The target is the Rho-binding antiterminator of Alteromonas sp. 5E99-2, or possibly one domain of it: MISCSDYDYIELVCLYKMTVELHFEGFSIIGVAHDTKRNSELLEGIQLIIEDDVQWYPLDTLLAMTAITKNTFFQHLEFSH

The starting binder is a nanobody, numbered sequentially rather than by an antibody scheme: QVQLVEYGGGSVQAGGYLRLSCVASGSSVRRSALGWYRQAPGKERELVASISFTGYTVYADSVKGRFTISRDNAKNTVYLQMNSLKPEDTAVYYCAAVGRSPDTPDYWGQGTQVTVSS

The site lies mostly on the target's β-strands. The binder's CDR2 loop meets target E21, H23, A64 and T66, CDR1 rests against target I30, and CDR3 covers target F27 and I29 and reaches the acidic E51 and D53. Nothing here is measured: all structures and effects on binding are model predictions. Each design is built from, and compared with, the best so far, called the incumbent.

Binder T54 hydrogen-bonds to target E21 through both backbone and side chain and lies against T66 and I68, while binder V58 grazes target G26. Is T54→Y/V58→Y predicted to strengthen or weaken the complex? It weakens it greatly in the model, and no reliable pose emerges. Tyrosine may be too large for either site, but the two effects cannot be separated.

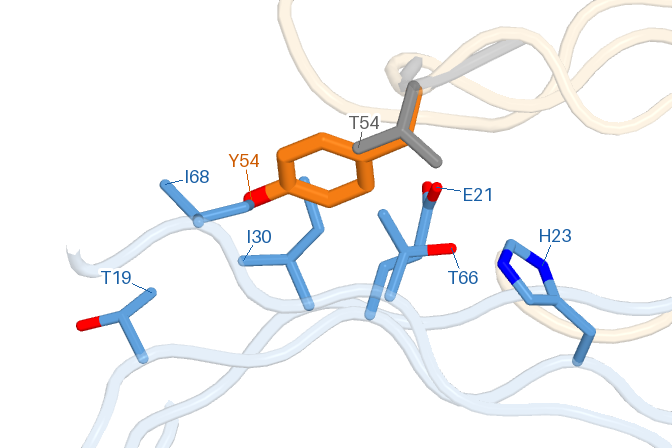
T54→Y laid onto the incumbent's pose, with the old side chain gray, the new one orange, and target residues including E21, T66 and I68 blue. These views use one predicted model apiece and draw its polar contacts as dashes; the text follows the consensus of the predictions, so the two can differ.

Binder V98 rests on target F27, and binder R100 lies along target I29 and I50, forming salt bridges with E51 and D53. Is V98→L/R100→L tolerated without loss of predicted affinity? No, much of it is lost, and the binder cannot be placed with confidence. Removing the positive charge beside an acidic patch is a plausible cause, though L98 may contribute.

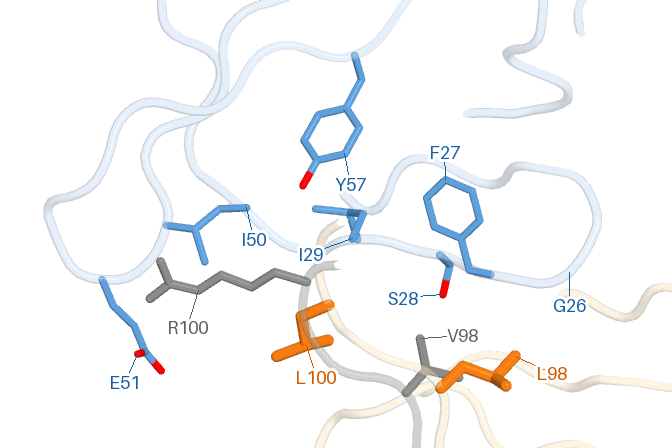
V98→L/R100→L with target F27, I29, I50 and E51.

Binder F53 contacts target I30 and bonds through its backbone to E21, while binder Y56 covers target H23, A64 and H76. Would you call F53→Y/Y56→F a gain or a loss for predicted binding? Seemingly neither, so the starting design stays. Y53 keeps the same contacts, and F56 trades target H76 for L63. Both positions remain aromatic, which may explain why so little changes.

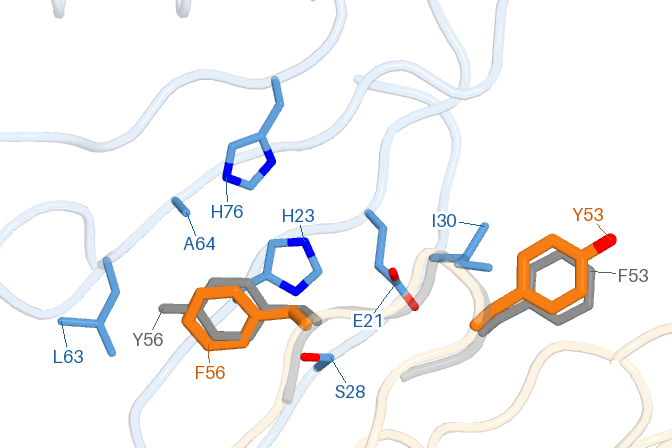
F53→Y/Y56→F with target E21, H23, I30, L63, A64 and H76.

F53→L/V98→E replaces the binder's ring on target I30 and its valine on target F27. Does it strengthen or weaken the modelled complex? It weakens it sharply, leaving the predicted pose uncertain. Leucine may cover I30 less well, and a carboxylate beside F27 may pay a price for shedding water.

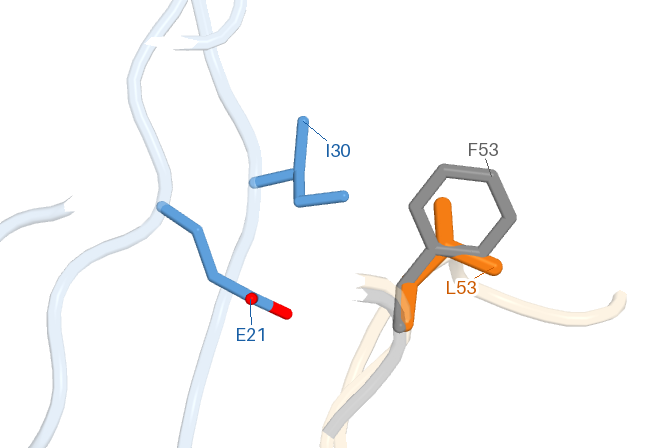
F53→L with target E21 and I30.

Binder V98 sits against target F27, which binder S101 only brushes. Is V98→Q/S101→I tolerated without loss of predicted affinity? Yes, and predicted affinity even improves greatly, making this the incumbent. Q98 keeps the F27 contact and adds a hydrogen bond to the backbone of target S28, while I101 meets target I29. Binder P102 gains contact with target Y57, and binder R100 settles against target E51 but loses its I50 packing and D53 salt bridge. An amide suits an exposed strand backbone and isoleucine suits a nonpolar neighbor, so either mutation could be responsible.

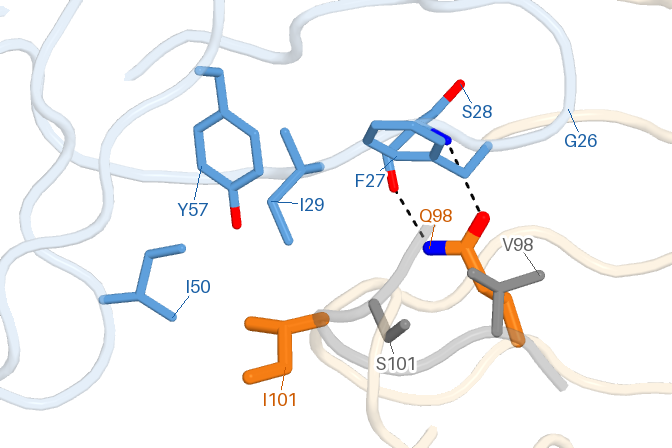
V98→Q/S101→I with target F27, S28, I29 and Y57.

Binder S52 hydrogen-bonds to target E21, and binder Y56 lies on target H23, A64 and H76. In your view, is S52→G/Y56→F a gain or a loss for computed binding? Seemingly a gain, and both mutations are carried forward. G52 only skims target E21 and S28, and F56 again exchanges target H76 for L63. Binder A33 now meets target S28, and binder S50 and V58 meet target G26, although CDR3 loses packing against target I29, E51 and Y57. Since Y56→F appeared earlier in a neutral pair, glycine may be helping the surfaces settle closer, but it is never tested alone.

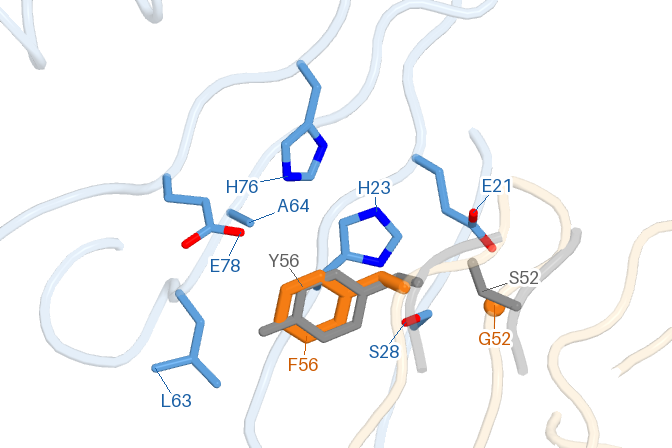
S52→G/Y56→F with target E21, H23, S28, L63 and A64.

A33→Q/V58→I enlarges the binder side chains that rest on target S28 and G26, respectively. Should it strengthen or weaken the predicted complex? It weakens it severely, and the model finds no convincing arrangement. These close approaches may leave little room for extra atoms.

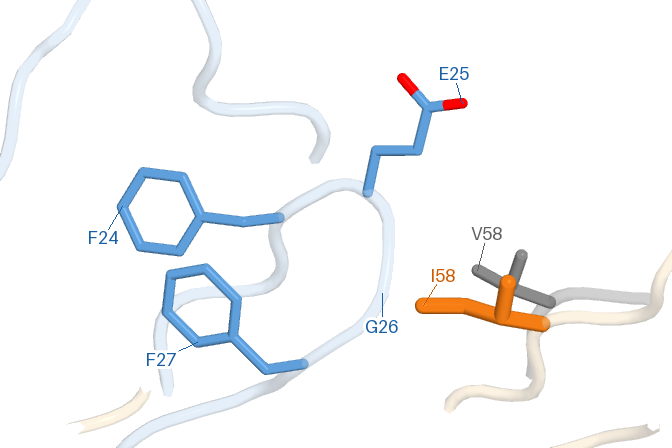
V58→I with target F24, E25, G26 and F27.

Binder F56 contacts target H23, L63 and A64, and binder Q98 lies on target F27, now bonding to the backbone of both G26 and S28. Is F56→Y/Q98→E tolerated without loss of computed affinity? No, the computed loss is large. Y56 trades target L63 for H76, and E98 keeps target F27 but loses the hydrogen bonds. Unlike glutamine, charged glutamate cannot donate to backbone carbonyls, which is a likely reason, though the tyrosine may share the blame.

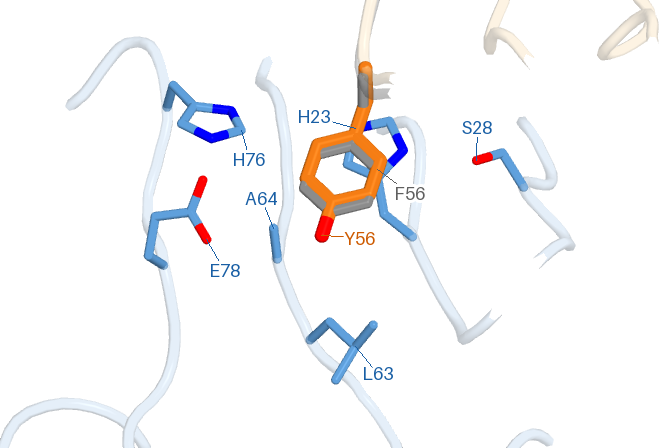
F56→Y with target H23, L63, A64 and H76.

Binder A33 rests on target S28, and binder G99 lightly touches target F27, S28 and I29. Would you expect A33→E/G99→I to be a gain or a loss for binding? Seemingly a heavy loss in the prediction, with no trustworthy pose. Either larger side chain could crowd the target strand, and isoleucine may also restrict a loop shape that glycine allows.

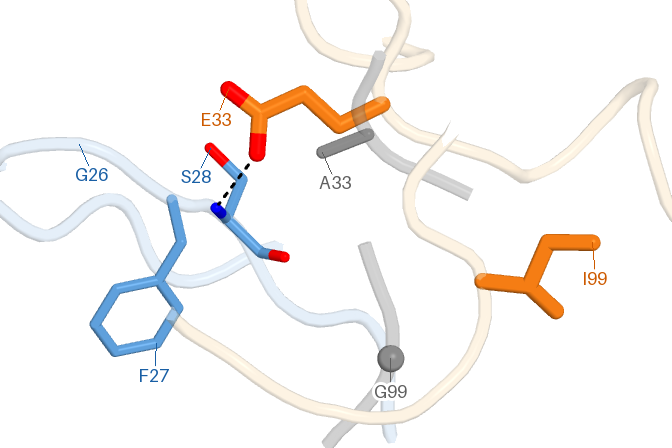
A33→E/G99→I with target G26, F27 and S28.

F56→T/G99→M changes the binder's ring on target H23, L63 and A64, along with its glycine near target F27, S28 and I29. Does this strengthen or weaken the computed complex? It weakens it greatly, and the model cannot settle on a placement. Threonine probably covers less of the ring's patch, while methionine may not fit at 99.

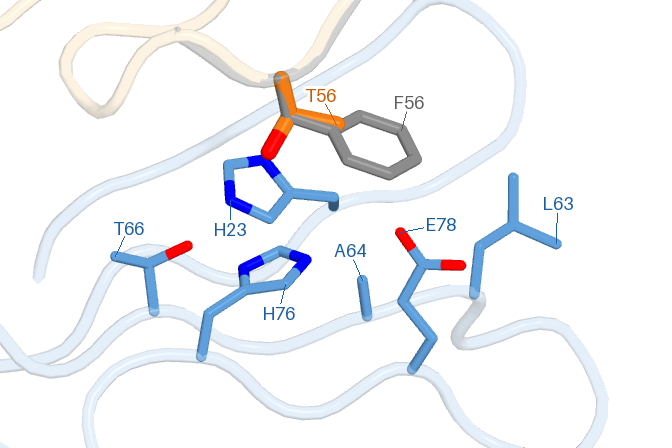
F56→T laid onto the incumbent's pose, with target H23, L63 and A64.

In the incumbent, binder R100 forms salt bridges with target E51 and D53, lies against I50 and Q55, and bonds to the I50 backbone and, through its own backbone, to Y57. Binder A33 still meets target S28. Is A33→Y/R100→S tolerated without loss of predicted affinity? No, it falls steeply, and no dependable pose remains. Serine has neither arginine's reach nor its charge, and tyrosine may overfill position 33.

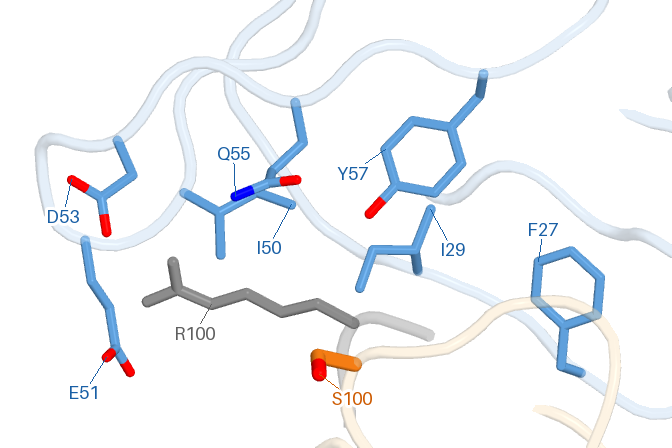
R100→S with target I50, E51, D53, Q55 and Y57.

Binder R31 now only grazes target I30 and I68. Would you judge R31→Y a gain or a loss for modelled binding? Seemingly a loss. Y31 makes only faint contact with I30, and binder R100 loses its bond to the target I50 backbone. The local contacts do not explain the result, though removing a positive charge near an acidic target might matter.

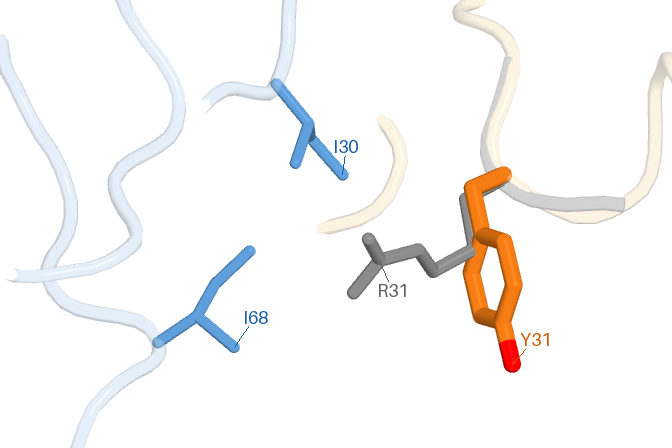
R31→Y with target I30 and I68.

Binder F56 covers target H23, L63 and A64, and binder V58 rests on target G26. Is F56→Y/V58→N expected to strengthen or weaken the complex? It weakens it in the model. Y56 again contacts target H76 in place of L63, N58 touches target G26 without a hydrogen bond, and binder S50 loses its contact with G26. The pair may add polar groups that find no partners, though neither mutation is isolated.

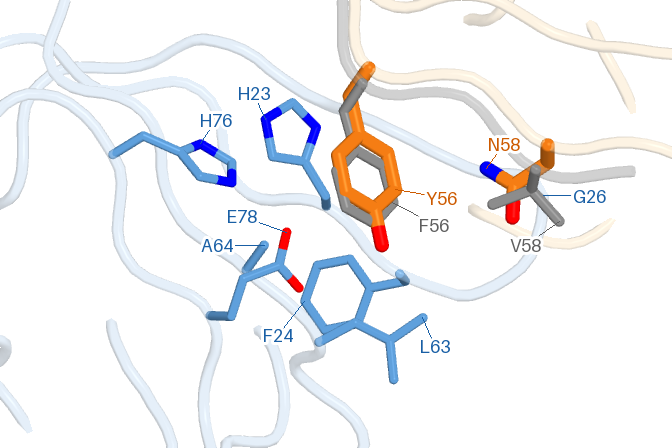
F56→Y/V58→N with target H23, G26, L63, A64 and H76.

V58→S changes only the binder valine lying against target G26. Is it tolerated without loss of predicted affinity? Yes, and predicted affinity even improves, so this becomes the incumbent. S58 hydrogen-bonds to the G26 backbone, and binder framework residue L47 also comes against G26. A small hydroxyl side chain apparently fits and bonds here, whereas the larger tyrosine, isoleucine and asparagine all belong to poorer double mutants.

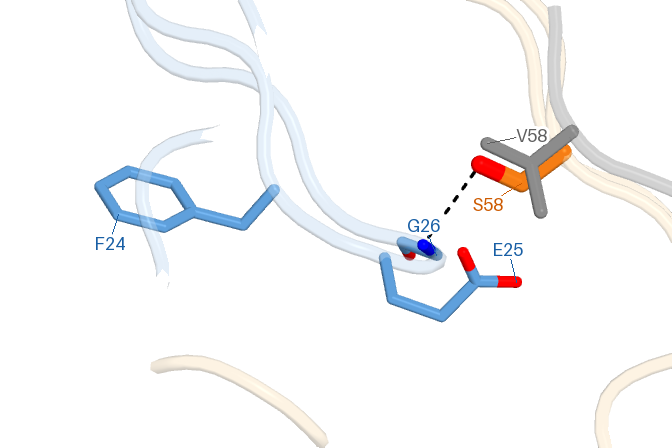
V58→S with target F24, E25 and G26.

Binder F53 lies on target I30 with its backbone bonded to E21, and binder G99 skims target F27, S28 and I29. Is F53→N/G99→F a gain or a loss for predicted binding, in your view? Seemingly a large loss, with the pose left in doubt. Reduced nonpolar cover on I30 or crowding at 99 could each account for it.

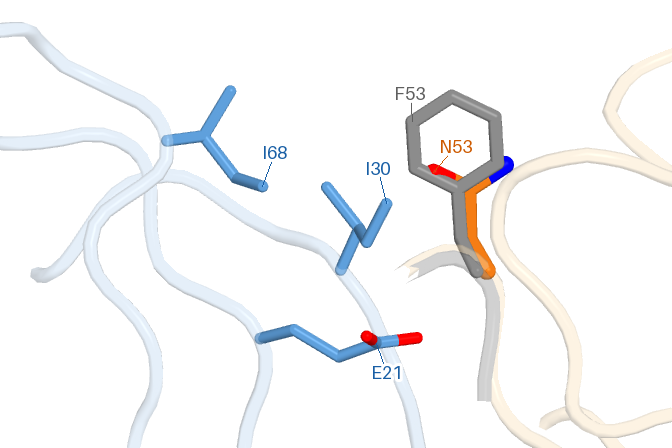
F53→N with target E21, I30 and I68.

Binder F56 sits on target H23, L63 and A64, while binder I101 now just brushes target F27 and Q55. Does F56→L/I101→Y strengthen or weaken the modelled complex? It weakens it greatly, and no credible pose is predicted. Position 56 may need a flat ring as well as nonpolar character, although tyrosine could instead be disturbing CDR3.

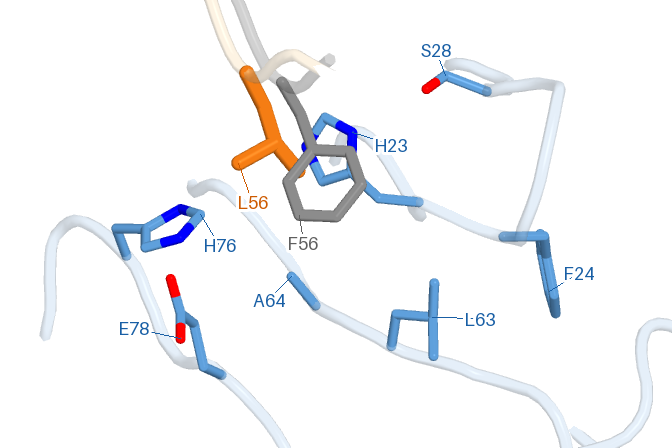
F56→L with target H23, L63, A64 and H76.

Binder T54 now hydrogen-bonds to target E21, H23 and T66, nestles against E21 and T66, and keeps its backbone bond to E21. Is T54→F tolerated without loss of computed affinity? No, this mutation alone causes a large computed loss, and the binder is no longer placed reliably. Phenylalanine lacks the hydroxyl that makes the side-chain bonds and is probably too bulky for this polar niche.

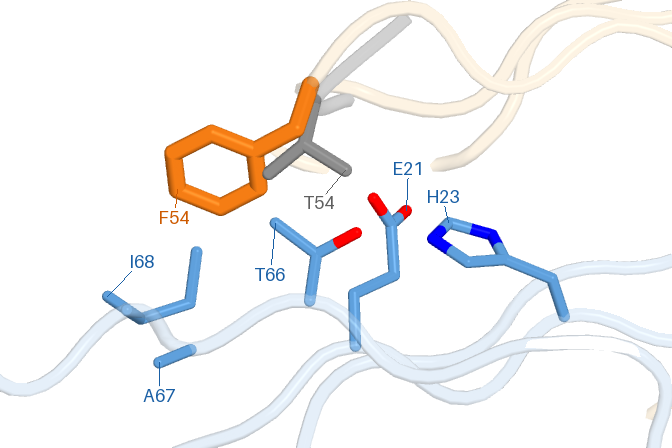
T54→F laid onto the incumbent's pose, with target E21, H23 and T66.

The best design overall carries S52→G/Y56→F/V58→S/V98→Q/S101→I. It is predicted to be far better than the start, and its interface is modelled with confidence.

Its sequence is: QVQLVEYGGGSVQAGGYLRLSCVASGSSVRRSALGWYRQAPGKERELVASIGFTGFTSYADSVKGRFTISRDNAKNTVYLQMNSLKPEDTAVYYCAAQGRIPDTPDYWGQGTQVTVSS

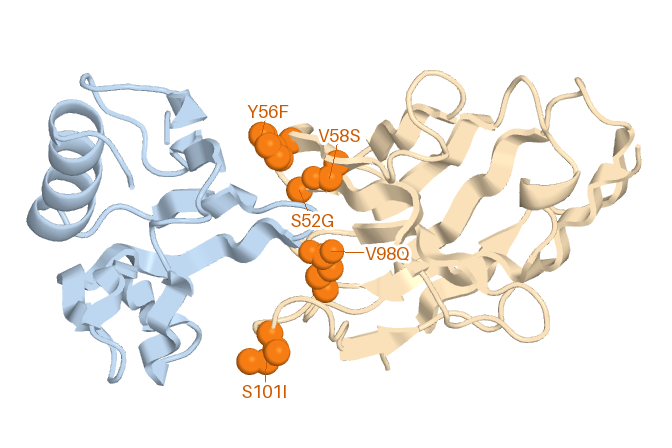
The whole final complex, with the target pale blue, the binder pale orange, and side chains that differ from the start as orange spheres.

The predictions favor a binder that hydrogen-bonds to the target's backbone at G26 and S28 while covering the nonpolar side chains nearby. In CDR2, that means threonine at 54 for target E21, H23 and T66, serine at 58 for target G26, and aromatic rings at 53 for target I30 and at 56 for target H23, L63 and A64. Phenylalanine at 56 does best alongside glycine at 52. In CDR3, they favor a neutral amide at 98 over target F27, introduced together with isoleucine at 101, and a long, positive arginine at 100 for target E51 and D53. Binder P102, never varied, also covers F27.

The predictions argue directly against a bulky ring at binder position 54 and against tyrosine in place of R31. On the less certain evidence of paired mutations, they also discourage glutamate at 98, removing the charge at 100, giving up the rings at 53 and 56, and enlarging binder positions 33, 58 or 99.